# Nanobody substitutions against a bacterial DUF6883 domain-containing protein

Target, a DUF6883 domain-containing protein: MRIRPDATISRDKLVKYLLVSRPWDDKSVFLSRAGYTLANPDDLEHAIRELAASVGASEDARNEYGVFWRVEGELVGPLARLAVELIWMRRQINERFPFVALKPRRVPKKPAKPGDSHVA

Starting nanobody (VHH), numbered sequentially along the chain: QVQLVESGGGSVQAGGSLRLSCAASGSLSRFEGVGWFRQAPGKEREGVAALNTYSGKTYYADSVKGRFTVSLDNAKNTVYLQMNSLKPEDTALYYCAASWFFGFVFGDHYEIAYWGQGTQVTVSA

The predicted pose of the binder on its target:
Amino acid sequence: MRIRPDATISRDKLVKYLLVSRPWDDKSVFLSRAGYTLANPDDLEHAIRELAASVGASEDARNEYGVFWRVEGELVGPLARLAVELIWMRRQINERFPFVALKPRRVPKKPAKPGDSHVA
Amino acid sequence: QVQLVESGGGSVQAGGSLRLSCAASGSLSRFEGVGWFRQAPGKEREGVAALNTYSGKTYYADSVKGRFTVSLDNAKNTVYLQMNSLKPEDTALYYCAASWFFGFVFGDHYEIAYWGQGTQVTVSA
């Protein structure tokens, strides 16, 4: 399934959550590696929408309020590409499709030394 | 689907300690935020403590800071809440939660992926 073009991205998710540095939240440091800061929240929004339009979404979880959908891919930023998972929710009550979260996607950091691996 | 089951609640005198556990039926590594909420009678459910599973950073509500400690055992898929120096105002139903993002303690509760059924903590004066 593809995320609908009319799916919502709250401005507060960008400027009060993702792009804000907090003692317990490191998303802003991760996003800054690609050039996303509070100075360019529209760039981040556009990158999220472009990624969501370009790949299919997978069902990831359900709760009493709706269904979570995951989009995996790369955000293409001004300074770098970031491997991410985007989480969206199709709400049961009103059929709205809000963007919920962005998280770094796990990638291998580096290979094991040749002598340490017995099978690849 | 992941199920969360809390345990360790009970009754204790003020100044006492309890340790809550939240066992998950599957890996919690997909959830950036895990933690605890509580709801006292007649009050709104509030975030108590949370842990970022990626960074290990923690959050505590001001009312519990210095007294409560949240931790995660990835091998057991279990979240803990150590509660020390308990006060009567800590009396509440305590819920475990798992979320896609760590900021979930400040967000809308419908965005939380999974909730436990809750465990009661009662602190006598």

The structures and binding effects described here may be plausible, but they are computed, not measured.

## CDR3 and the target's strands

Round 1 changes T to D at position 58 and E to P at position 111. Binder T58 only grazes target W24, while binder E111 forms a salt bridge with target K13 and rests against target V100. The variant ranks far lower than the start, which remains the working design. No reliable binding pose emerges. Proline removes the charge and restricts the backbone, making it the likelier culprit, though the two substitutions are not separated.

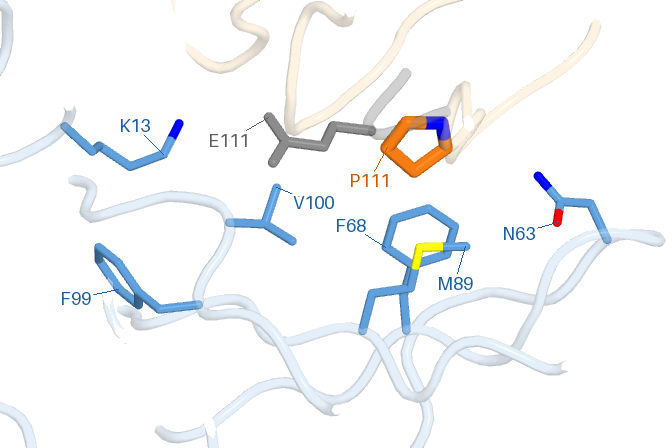
E to P at position 111, with the old side chain gray, the new one orange, and target residues including K13 and V100 blue. Each close-up shows one of several predicted models, with close polar atoms joined by dashes; the text goes by what most predictions agree on, which may be fewer bonds.

Round 2 tries W to Y at position 100 and Y to S at position 110. The tryptophan lies against target D60, A61, F68 and I87. The original tyrosine contacts target Y65, M89 and R91, with a backbone hydrogen bond to N63. The pair outperforms the start in silico and becomes the working design.

Binder Y100 keeps most of the packing and adds a hydrogen bond to target D60. Binder S110 retains target N63 and Y65 and hydrogen-bonds to target R91, which also gains a salt bridge with binder D108. Better polar pairing plausibly outweighs the lost bulk.

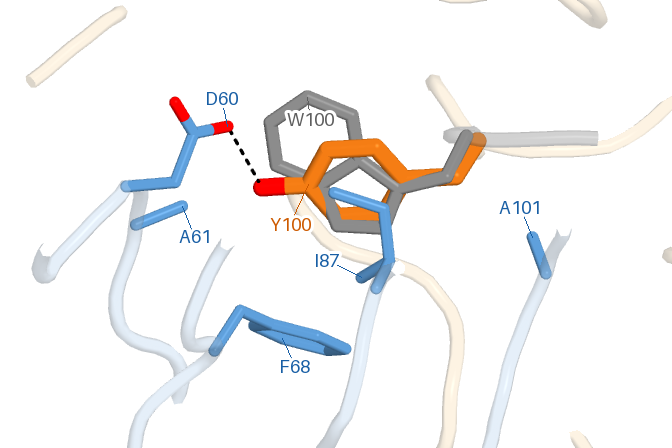
W to Y at position 100, beside target D60, F68 and I87.

Round 3 substitutes S to D at position 55 and F to G at position 106. The serine brushes target W24, and the phenylalanine packs against it. This is predicted to weaken binding and is dropped. Neither new residue holds a contact, and binder A50 replaces binder K57 against target W24. Trading an aromatic ring for flexible glycine may loosen this patch.

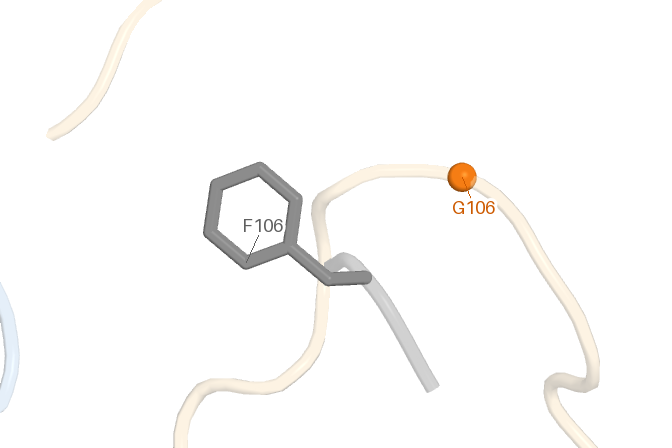
F to G at position 106, with the earlier binder overlaid on the new pose.

Round 4 combines R to Q at position 30, T to M at position 58, S to V at position 110 and A to L at position 113. The arginine has a salt bridge to target D60 and a backbone hydrogen bond to target K103, and the serine bonds to target N63 and R91. The threonine skims target W24, and the alanine target R62, N63 and F68. The set ranks far lower and cannot be placed with confidence. Losing both the arginine's charge and the serine's hydroxyl could explain that.

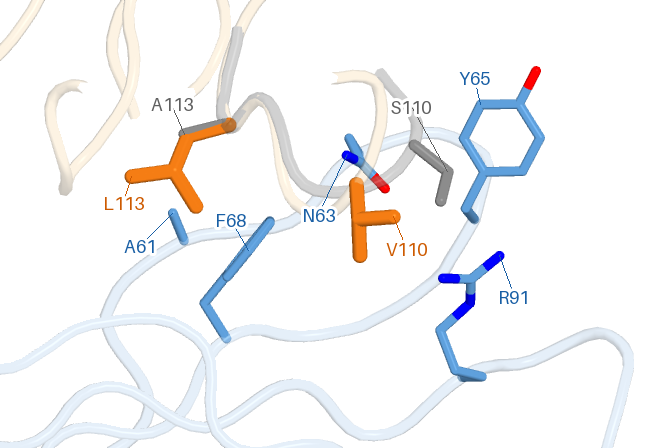
S to V at position 110 and A to L at position 113, overlaid on the earlier pose near target N63, F68 and R91.

## The aromatic stretch of CDR3

In round 5, the substitutions are S to T at position 55, at the fringe of target W24, and F to Y at position 101, whose ring sits on target Y17, V100 and A101. Together they are expected to help, and both carry forward. Binder Y101 keeps the same partners, while binder T55 has no lasting contact and binder K57 stops packing against target W24. The contacts do not explain the gain.

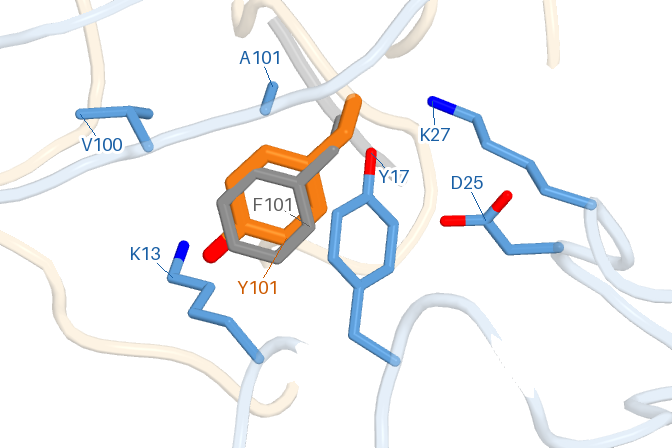
F to Y at position 101, with target Y17, V100 and A101.

Round 6 makes R to V at position 30, Y to K at position 101, G to R at position 103 and S to A at position 110. The arginine pairs with target D60, the tyrosine covers the target's Y17 patch, the glycine grazes target R22 and D25, and the serine bonds to target N63 and R91. In silico, the variant underperforms badly. It has no dependable pose, perhaps because a salt bridge, a packing ring and a hydroxyl all go at once.

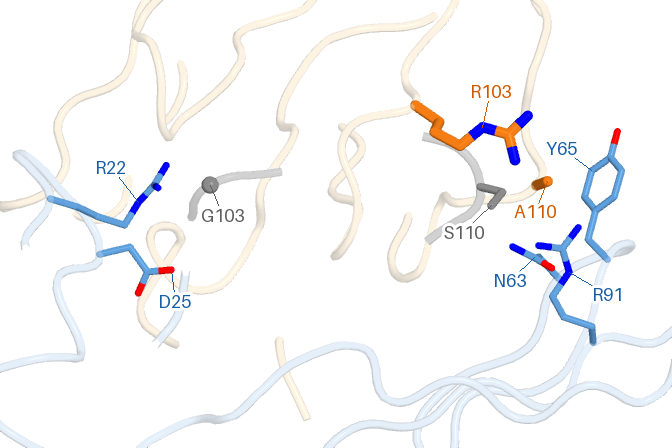
S to A at position 110 and G to R at position 103, with target R22, D25, N63 and R91.

Round 7 brings R to K at position 30, E to D at position 32, Y to D at position 100 and F to H at position 106. Binder R30 and Y100 both engage target D60, binder E32 bridges to target K27 near D25, and binder F106 leans on target W24. The result ranks far below the working design, with no trustworthy pose. Aspartate at 100 is a reasonable suspect, since it removes a ring and would put negative charge beside target D60.

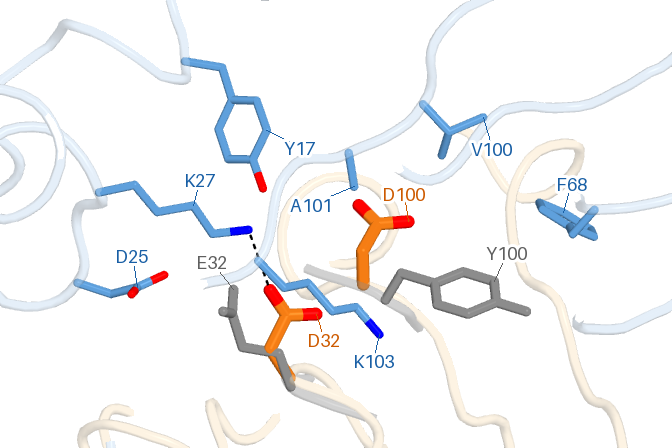
Y to D at position 100 and E to D at position 32, with target D25, K27 and F68.

Round 8 pairs Y to R at position 54 with Y to K at position 100. The first tyrosine rests on target K103, the second on target D60, F68 and I87. Binding is predicted to weaken sharply, and the binder's placement is uncertain. Arginine may repel target K103, while lysine probably cannot match a ring against the hydrophobic residues.

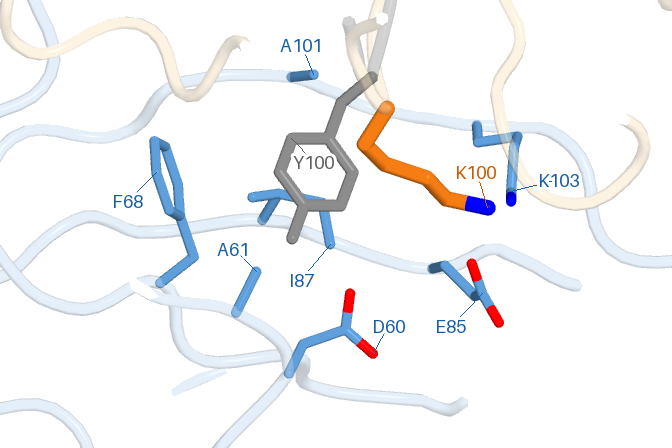
Y to K at position 100, overlaid on the earlier pose beside target D60, F68 and I87.

Round 9 takes F to E at position 102 and I to T at position 112. The phenylalanine lies against target W24 and D25, and the isoleucine makes a backbone hydrogen bond to target N63. The pair is expected to hurt considerably. No convincing complex is modelled. Threonine can in principle keep a backbone bond, so suspicion falls on replacing a ring with an acid next to target D25.

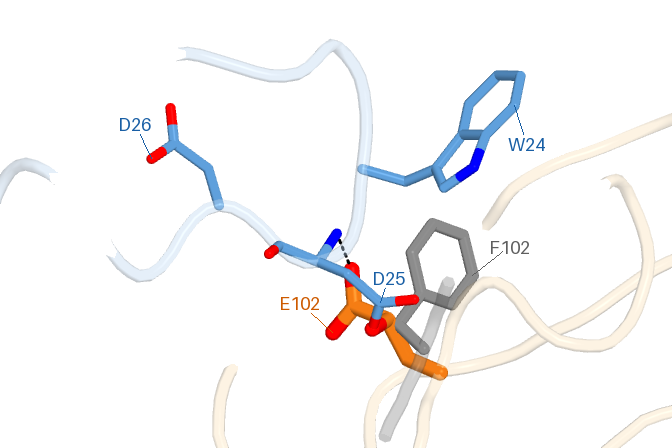
F to E at position 102, near target W24, D25 and D26.

## CDR1 and the charged contacts

Round 10 changes R to I at position 30 and Y to F at position 54. Both old residues contact target K103, and the arginine also pairs with target D60. This variant ranks far lower. Binder I30 keeps the backbone hydrogen bond but loses the salt bridge, and binder F54 leaves target K103, only brushing target R106. That suggests the arginine's side chain matters, although the lost packing at 54 may share the blame.

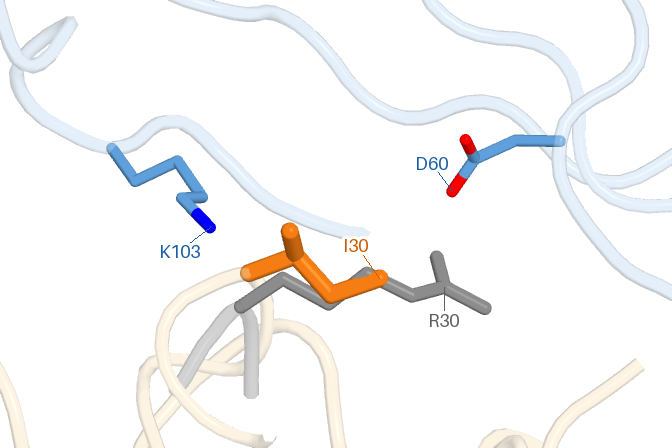
R to I at position 30, with target D60 and K103.

Round 11 tests R to Y at position 30, E to H at position 32, K to L at position 57 and E to W at position 111. The lysine only skims target P23 and W24, while the other three form salt bridges with target D60, K27 and K13, respectively. A large loss of binding is predicted. No pose is reliable, plausibly because all three charge pairs disappear together.

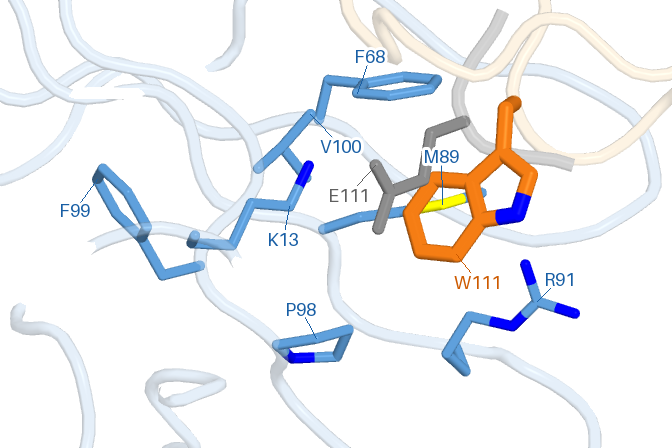
E to W at position 111, with target K13, M89 and V100.

Round 12 again has R to Y at position 30, now with Y to E at position 101, D to A at position 108 and A to W at position 113. Binder R30 and D108 bridge to target D60 and R91, the tyrosine sits on the target's Y17 patch, and the alanine lightly meets target R62, N63 and F68. The combination heavily underperforms in silico and yields no credible pose. Two lost salt bridges and an acid on a largely nonpolar patch are likely contributors.

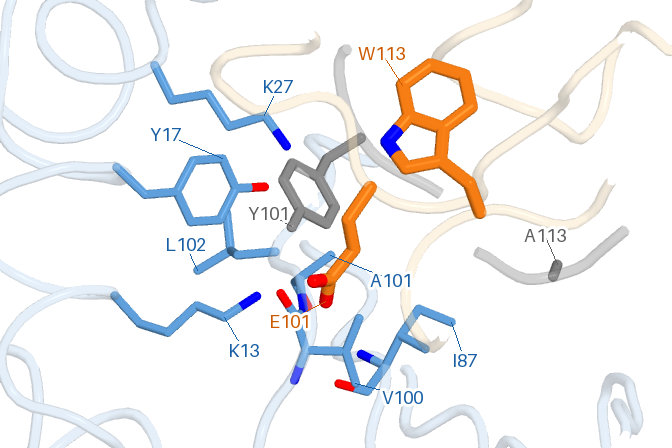
Y to E at position 101 and A to W at position 113, overlaid on the earlier pose with target Y17, V100 and A101.

## The C-terminal side of CDR3

Round 13 is a single substitution, H to L at position 109, where the histidine has no persistent target contact. It ranks higher and joins the working design. The leucine has no persistent contact either, so the interface offers no explanation. An effect on the loop's own conformation is possible.

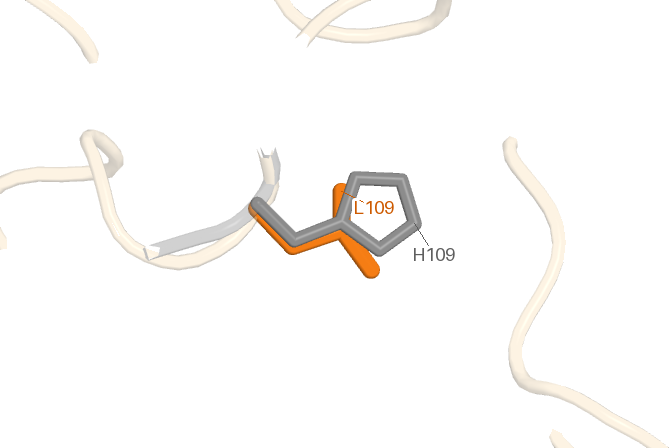
H to L at position 109 of the binder.

Round 14 applies R to Y at position 30, Y to K at position 100, A to F at position 113 and Y to E at position 114. Beforehand, binder R30 and Y100 hold target D60, the alanine grazes target R62, N63 and F68, and binder Y114 rests on target A61. These are expected to hurt severely.

The pose shifts. Binder K100 forms a salt bridge with target D60 and binder F113 packs against target A61, N63 and F68, but the other two new residues make little contact. Binder Y101 moves from target Y17 and A101 to F68 and I87, and binder E32 loses target K27. The new contacts apparently cannot repay the disruption.

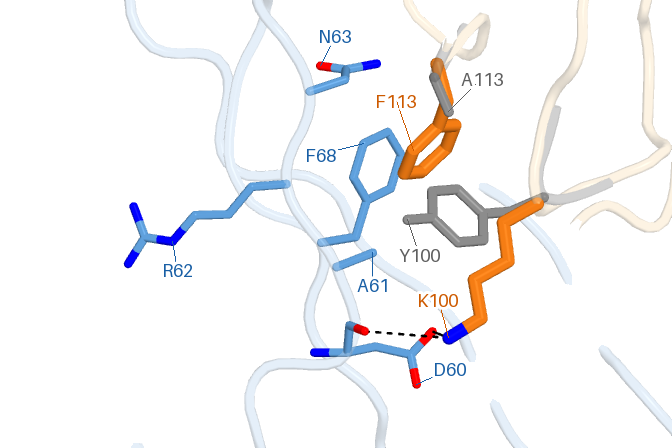
Y to K at position 100 and A to F at position 113, with the earlier binder overlaid on the new pose near target D60, N63 and F68.

Round 15 isolates E to I at position 111, where the glutamate pairs with target K13 and touches target V100. The variant ranks far lower and lacks a reliable pose. Isoleucine could still offer nonpolar packing, so the missing charge is the likely cause. The proline and tryptophan variants fit that reading.

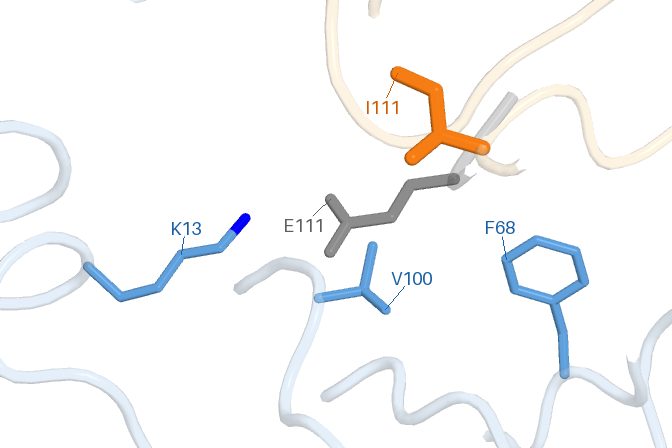
E to I at position 111, with target K13, F68 and V100.

Round 16 introduces V to Y at position 105, which has no regular target partner, and A to P at position 113, which lightly touches target R62, N63 and F68. It underperforms in silico and is set aside. Binder P113 packs against target F68, binder Y105 finds no partner, and binder F106 loses target W24. Proline may reshape the loop, though either substitution could be responsible.

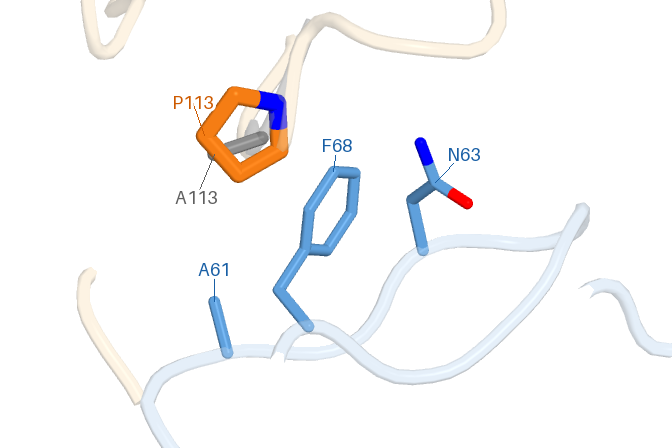
A to P at position 113, beside target A61, N63 and F68.

## Around target W24, D25 and K27

Round 17 changes only E to N at position 32. The glutamate bridges to target K27 but also sits near the like charge of target D25. The substitution is predicted to weaken binding greatly. The asparagine hydrogen-bonds to target D25, and the salt bridge is gone. Binder A50 and N52 now meet target W24, while binder F106 loses that contact and binder F102 loses target D25. Attraction to the lysine seems worth more than relief from the neighboring acid.

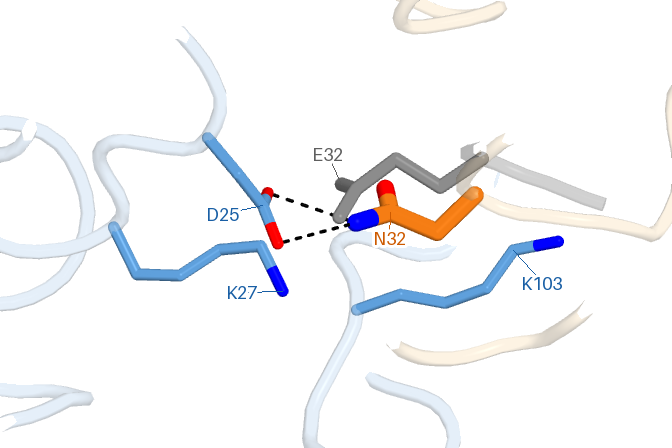
E to N at position 32, with target D25, K27 and K103.

Round 18 combines F to M at position 31, S to A at position 99, V to Y at position 105 and F to R at position 106. Of these, only binder F106 has a consistent contact, against target W24. The set ranks higher and is kept. Binder M31 grazes target D60, binder Y105 grazes target W24, and binder K57 packs against that tryptophan again. Binder A99 and R106 hold no contact. These small shifts do not clearly explain the gain, and no single substitution can take the credit.

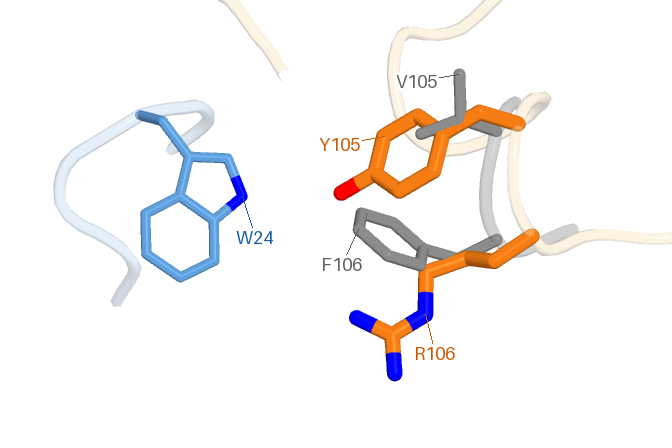
F to R at position 106 and V to Y at position 105, with target W24.

## The interface as a whole

The best design carries the substitutions from rounds 2, 5, 13 and 18. It ranks far above the start, and its interface is predicted with confidence.

Final nanobody: QVQLVESGGGSVQAGGSLRLSCAASGSLSRMEGVGWFRQAPGKEREGVAALNTYTGKTYYADSVKGRFTVSLDNAKNTVYLQMNSLKPEDTALYYCAAAYYFGFYRGDLSEIAYWGQGTQVTVSA

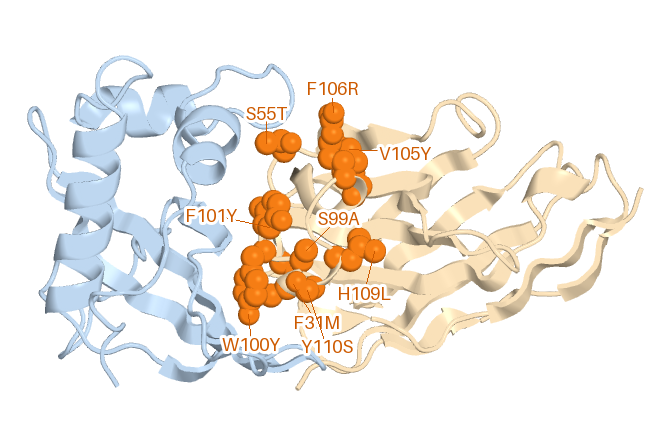
The final complex, with the target pale blue, the binder pale orange and side chains that differ from the start as orange spheres.

The predictions favor a binder with three well-placed charges. Glutamates at 32 and 111, facing target K27 and K13, have the clearest support because each is tested alone. Arginine at 30 ends up bridging target D60 and E85 despite the nearby target R70. Every variant replacing it ranks far lower, though always with other substitutions present.

They also favor aromatic rings at binder positions 100 to 102: tyrosine against target D60, F68 and I87, tyrosine against target Y17, V100 and A101, and phenylalanine against target W24 and D25. A small hydroxyl side chain at binder position 110 appears to suit target R91. Backbone bonds from binder positions 110 and 112 hold target N63, and binder Y114 covers target A61.

Avoid neutralizing the three charges or putting charged residues at 100 to 102, since every such variant is predicted to bind much more weakly. Binder position 106 need not stay aromatic, at least alongside the other round 18 substitutions, and position 109 shows that a residue without a lasting contact can still improve the ranking.